Single swaps in a minibinder against a phage head-tail adapter protein

The target was a phage head-tail adapter protein: MTECQIFLIHPGEKQTDDEKTPVFAQVYPIGRDEFQAAGVNGYKAENRFDVWAEEYDEQPELQFGKKRLTIYRTYGVRADGKIELYAAERVGNYGR

The starting minibinder was: QSEIEIVRELIERNGQRLMRYLVKKGKIVRRADGSFSDADQAIFDRLFAARVAKFQRILAALQ

In silico complex, binder last:
């Protein structure tokens, strides 16, 4: 488990129009079942990001280091007040 | 800007976001004058203390 700063992103029409919100996240590797399920839906998923629910405002994307990822699934809110964000790079066009 | 300063700014911002979230979800009720009841303030204070404790642990690791 690693704690790091990420950015939650509401994309704009141009990259300069993106609304980026810095938050701290706990970063976990995903399990094999989630990796396979994400792959079926066109995502190469590696990590889960746990953030406090009040920090998440339905952003569709996040920045993790140099990677810009799509939030393809969420789970929450947990009893500890966190929401799980499952984010990955898209592999090719979704739904082909 | 140092990592310590960034974490401190996020602590302050988190309090505002937590309050907004609790109002949005109906967990606390904002009065017409912008205040909260003592009971609702206690709900916020308890939840925010847990966040602050986590941020303080992050700050300690950076120092």
């Amino acid at each position: 488990m690693t704690e790091c700063q990420i950015f939650l992103i509401h994309p704009g029409e141009k990259q300069t129009d993106d609304e980026k919100t810095p938050v701290f996240a706990q970063v976990y590797p995903i399990g094999r079942d989630e990796f396979q399920a994400a792959g079926v839906n066109g995502y190469k998923a590696e990590n889960r990001f746990d953030v406090w629910a009040e920090e998440y405002d339905e952003q569709p994307e996040l920045q993790f280091g140099k990677k810009r990822l799509t939030i393809y699934r969420t789970y929450g809110v947990r009893a500890d007040g966190k929401i799980e964000l499952y984010a990955a790079e898209r592999v090719g066009n979704y739904g082909r | 800007q140092s990592e310590i300063e960034i974490v401190r700014e996020l602590i302050e911002r988190n309090g505002q976001r937590l309050m907004r979230y609790l109002v949005k979800k109906g967990k606390i009720v904002r009065r017409a004058d912008g205040s909260f009841s003592d009971a609702d303030q206690a709900i916020f204070d308890r939840l925010f203390a847990a966040r602050v404790a986590k941020f303080q642990r992050i700050l300690a690791a950076l120092q």

Every structure and every effect on binding described here came from computation, and none was measured in an experiment.

1. Grafting I58→N onto the starting sequence, the first parent, loosened its predicted grip on the target. In the binder's second helix, I58 had rested against target E3 and F24. With asparagine there, the binder could not be placed reliably, probably because a polar amide is a poor partner for an aromatic ring.

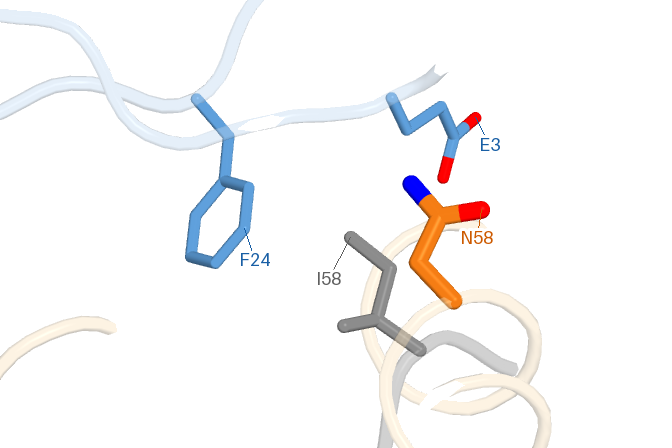
I58→N overlaid on the parent's pose, with the old side chain in gray, the new one in orange and target E3 and F24 in blue. Dashes in these pictures mark polar contacts in a single prediction; the text counts only contacts that most of the models share.

2. The Y21→W mutant was predicted to engage the target less strongly than the parent sequence did. Y21, in the binder's first helix, had lain against A53 and E54 on a short target helix. Tryptophan gave no dependable binding mode, suggesting that its larger ring system suited this spot less well.

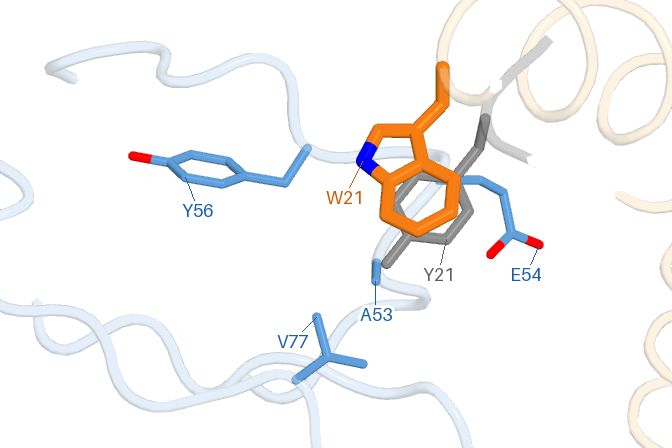
Y21→W beside target A53, E54, Y56 and V77.

3. The F55→S mutant showed poorer computed binding than the parent. F55, in the binder's second helix, had only grazed target F24, yet the small, polar serine left the binder's position uncertain. So marginal a contact did not explain the loss.

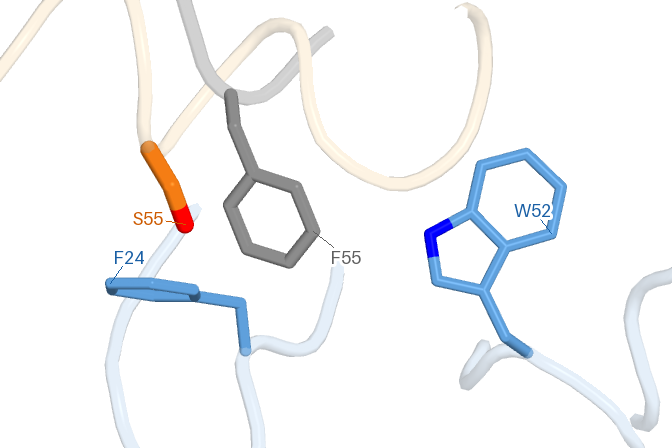
F55→S with target F24 and W52.

4. Computationally, the binder carrying Y21→F bound unfavorably compared with the parent sequence. Phenylalanine kept the ring that had met target A53 and E54 but lacked the hydroxyl, and no trustworthy complex emerged. Since tryptophan also fell short, the site may prefer tyrosine's particular combination of shape and polarity.

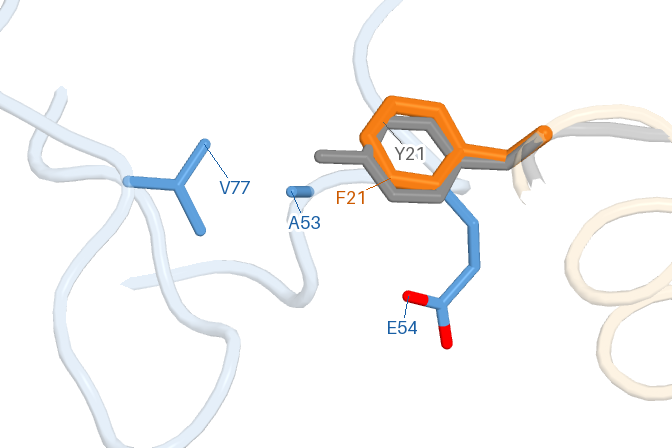
Y21→F overlaid on the parent's pose, near target A53, E54 and V77.

5. With R17→L, the binder underperformed the parent in the prediction. R17, in the binder's first helix, had leaned on target E54 and formed a salt bridge with E55. Leucine cannot pair with a carboxylate, which may be why the mutant had no well-defined placement on this acidic patch.

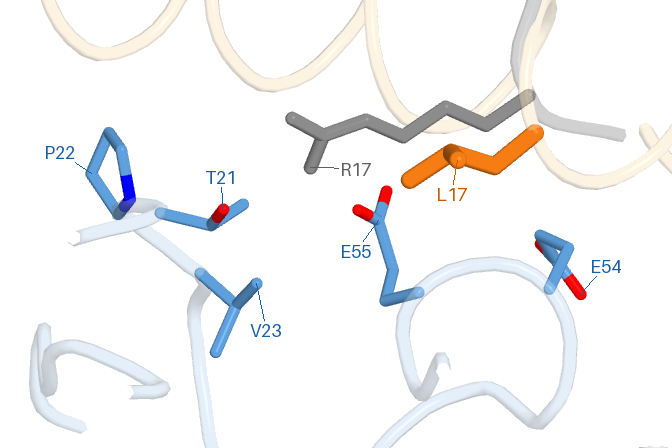
R17→L overlaid on the parent's pose, near target P22, E54 and E55.

6. Introducing F55→G greatly improved the modelled grip, and this mutant became the parent sequence. Glycine still only brushed target F24, but the binder's first helix made new contacts: I6 with target Q5 and P22, and I11 with target F24. The hydrogen bond from binder N14 to target E54 was lost, as was the salt bridge from binder K54 to target E3. Removing the side chain entirely, which serine had not done, may have let the helices settle differently around the target ring.

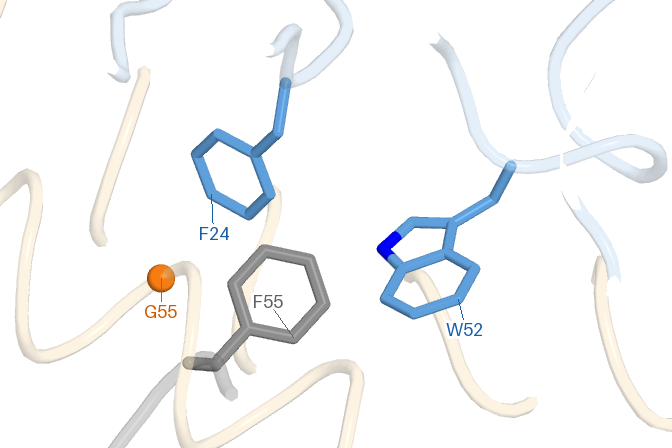
F55→G with target F24 and W52.

7. The A50→E mutant was computed to engage the target more strongly than the parent did, and the swap was carried forward. Both alanine and glutamate at this position in the binder's second helix touched target W52, so no new partner accounted for the gain. The longer side chain may simply have covered more of the indole.

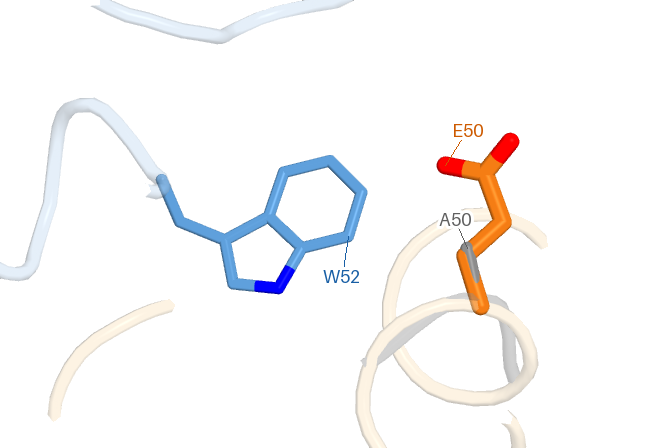
A50→E next to target W52.

8. The I11→W mutant showed far poorer predicted binding than the parent. Binder I11 had sat against target F24, and with tryptophan the model found no convincing arrangement. The bulky indole probably overfilled a space that isoleucine fitted.

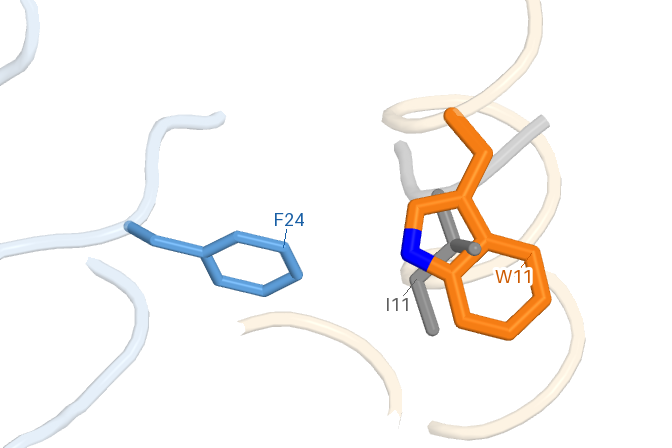
I11→W next to target F24.

9. In the calculations, the binder carrying L10→Y compared very unfavorably with the parent sequence. Binder L10 had spanned P22, V23 and F24 on a target strand, whereas tyrosine met target E55 instead. Binder V7, I11 and E50 also lost touch with target Q5, F24 and W52, respectively. The larger, more polar ring apparently disturbed the fit well beyond its own site.

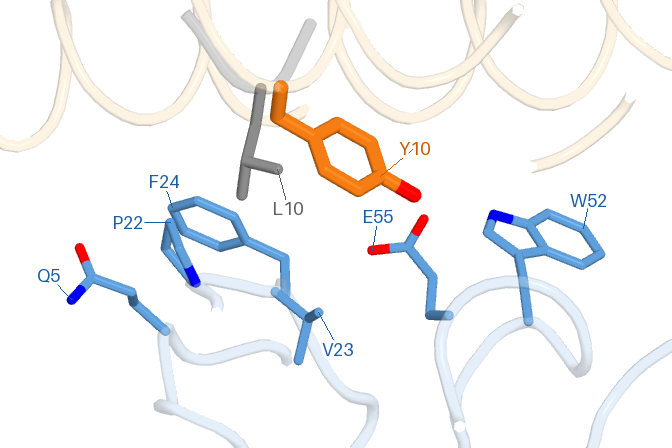
L10→Y among target P22, V23, F24 and E55.

10. Assessed computationally, R17→H fell far short of the parent. Histidine still touched target E55 and hydrogen-bonded to it, but the salt bridge was gone, and binder K54 no longer rested on target Q26. A short, mostly neutral ring seemed a poor substitute for arginine's reach and charge.

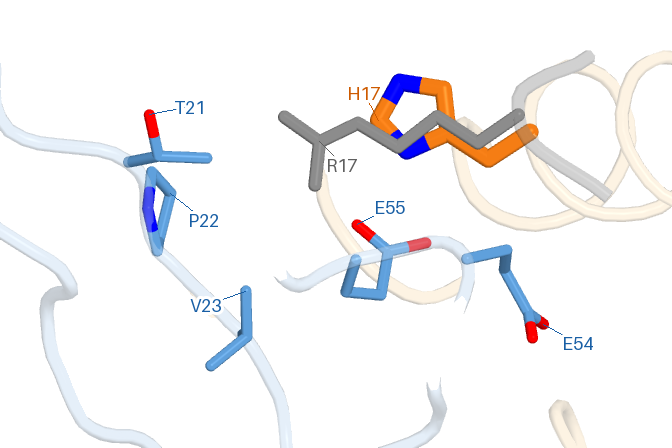
R17→H near target P22, E54 and E55.

11. Putting R57→H into the parent loosened its predicted hold. R57, in the binder's second helix, had formed a salt bridge with target E3, which histidine reduced to a hydrogen bond. Binder K54 took over the pairing with target E3 but gave up target Q26 and W52, apparently a poor exchange.

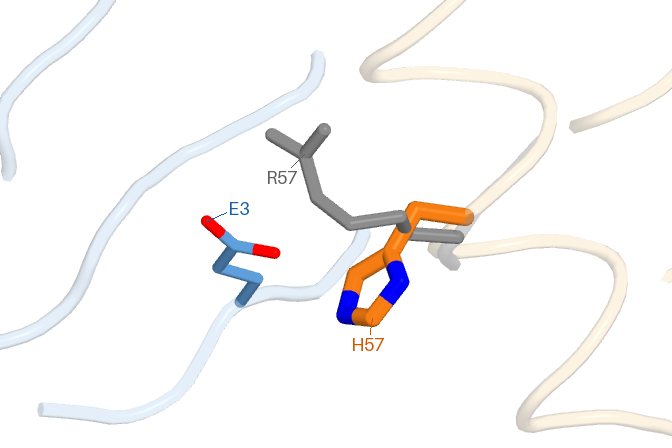
R57→H beside target E3.

12. The R51→H mutant engaged the target far less strongly than the parent in the model. Binder R51 had done two jobs from the second helix, lying against target W52 and forming a salt bridge with target E54. Histidine was probably too short and too weakly charged to do both, and no reliable complex was obtained.

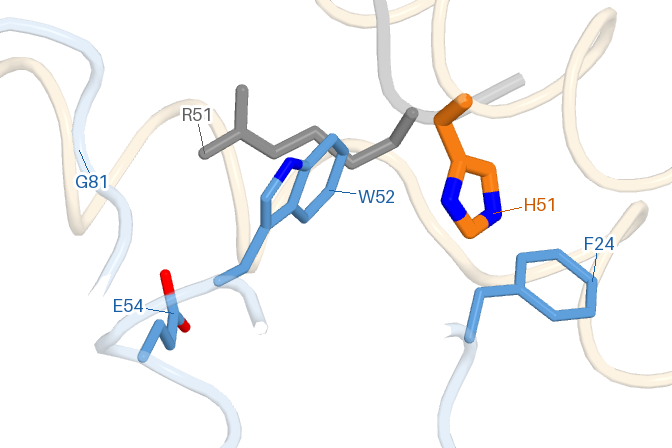
R51→H with target F24, W52, E54 and G81.

13. The R57→M mutant showed poorer modelled binding than the parent. Methionine hardly reached target E3. Binder K54 again paired with that glutamate and left target Q26, while binder V7 lost target Q5. Together with the histidine result, this suggested that binder position 57 needed its positive charge.

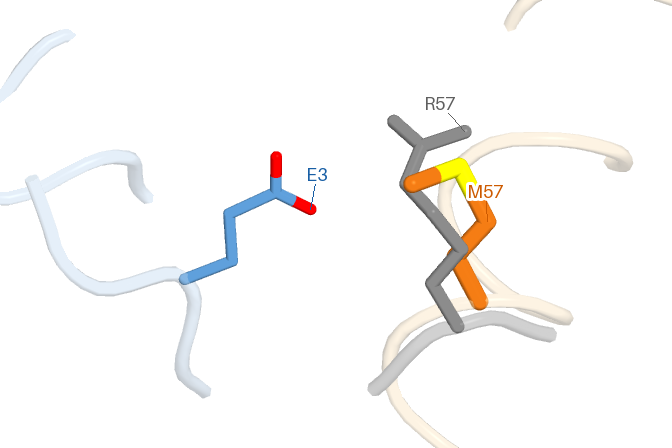
R57→M beside target E3.

14. Computationally, the binder carrying I6→V bound comparably to the parent sequence, which was retained. Early in the binder's first helix, I6 had contacted target Q5, F7 and P22. Valine, one carbon smaller, kept Q5 and P22, so the contact with target F7 probably contributed little.

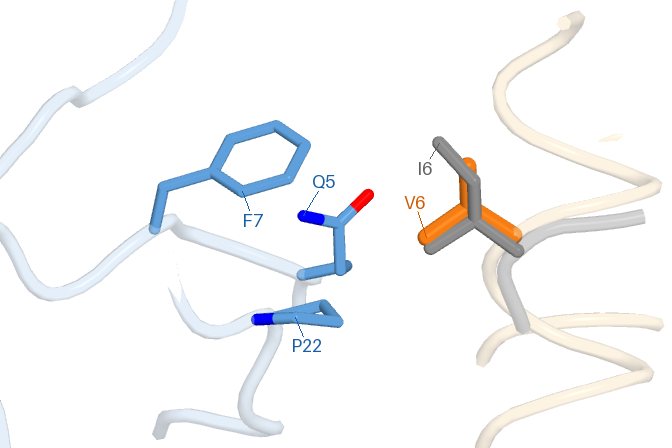
I6→V with target Q5, F7 and P22.

15. With L18→A, the binder was predicted to underperform the parent by a wide margin. L18, in the binder's first helix, had pressed against target E54, while alanine made no lasting contact. Binder N14 gained target F24, but binder Y21 lost target A53 and binder E50 lost target W52. Leucine may therefore have helped seat both helices.

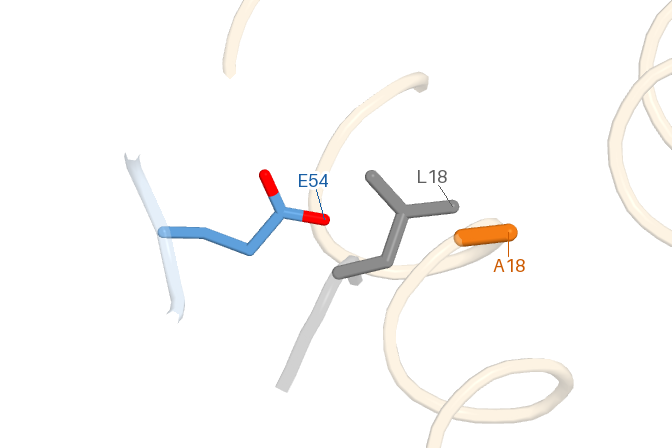
L18→A near target E54.

16. Grafting G55→A onto the parent sharply loosened its computed grip. Binder G55 had just skimmed target F24, and adding a methyl group left the complex poorly defined. Alanine normally stabilizes a helix better than glycine, so the likelier cause was that this arrangement had no room for a side chain.

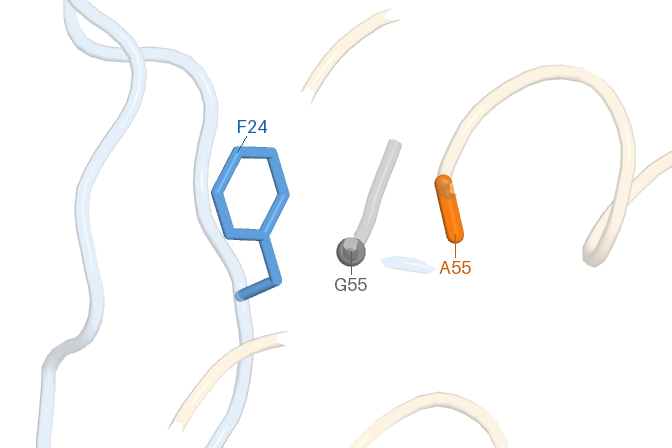
G55→A next to target F24.

17. The L18→I mutant was expected to engage the target far less strongly than the parent did. Like alanine, isoleucine failed to keep the contact with target E54, and binder Y21 and E50 again lost target A53 and W52. Because isoleucine matches leucine in size and greasiness, the position appeared to depend on leucine's shape and reach.

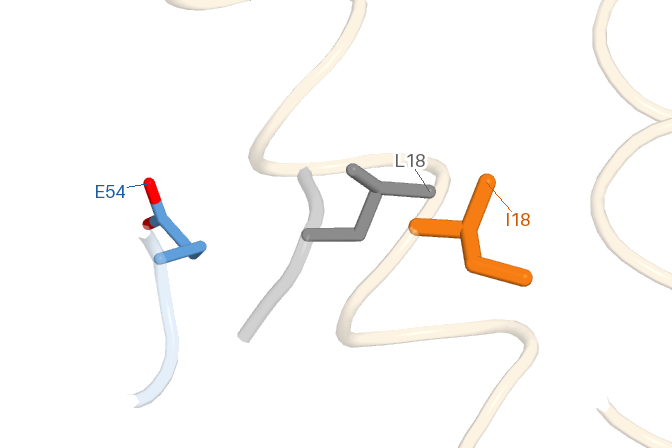
L18→I near target E54.

18. The R17→L mutant, now made in the A50→E + F55→G parent, showed far poorer predicted binding. The salt bridge to target E55 was removed, and once more the binder had no clear placement. The positive charge seemed to matter in both backgrounds.

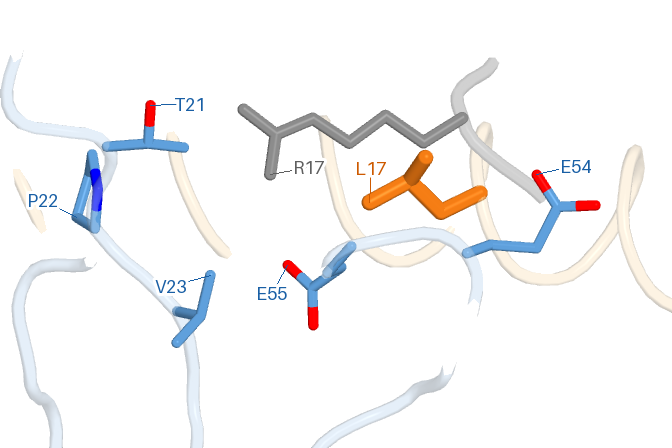
R17→L near target P22, E54 and E55.

19. In the model, the binder carrying K54→Q bound favorably compared with the parent sequence, and the swap was kept. K54, in the binder's second helix, had touched target E3, F24, Q26 and W52 and hydrogen-bonded to Q26, but it lay near the positive charge of target K82. Glutamine stayed against target F24 and hydrogen-bonded to target E3 and W52. The neutral amide plausibly relieved repulsion while still satisfying polar partners.

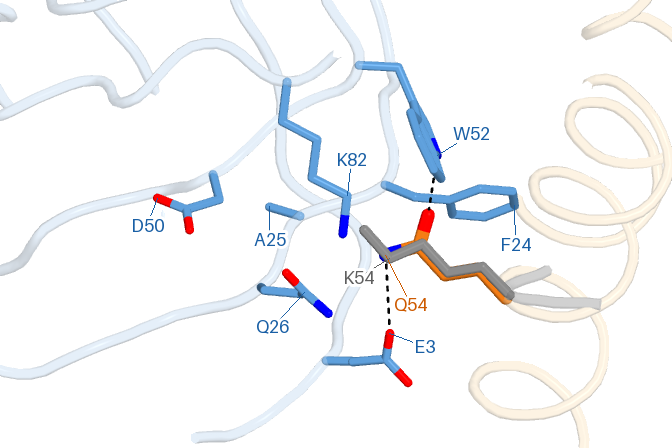
K54→Q among target E3, F24, Q26, W52 and K82.

The best design overall carried A50→E + K54→Q + F55→G, had a confidently modelled interface and was predicted to bind far better than the start: QSEIEIVRELIERNGQRLMRYLVKKGKIVRRADGSFSDADQAIFDRLFAERVAQGQRILAALQ

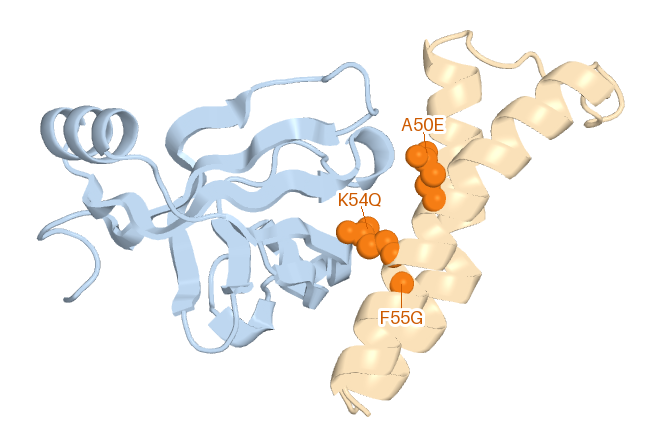
The whole final complex, with the target in pale blue, the binder in pale orange and the side chains that differ from the start as orange spheres.

Against this target, the predictions favored a snug aliphatic patch around target F24, supplied by binder V7, L10, I11 and I58. At its edge, binder position 6 accepted either isoleucine or valine against target Q5 and P22. Glycine was the preferred residue at binder position 55, ahead of phenylalanine, serine and alanine.

Around that patch, they favored arginines at binder positions 17, 51 and 57, paired with target E55, E54 and E3, respectively. The short target helix was best met by binder L18 and Y21, where even close relatives fared worse. Beside target W52, binder position 50 did better with glutamate than alanine, and binder position 54 did better with a neutral hydrogen-bonding amide than with lysine.

The predictions argued against large aromatics at binder positions 10 and 11, a polar side chain at 58, replacing the salt-bridging arginines with neutral residues, and placing a positive charge next to target K82.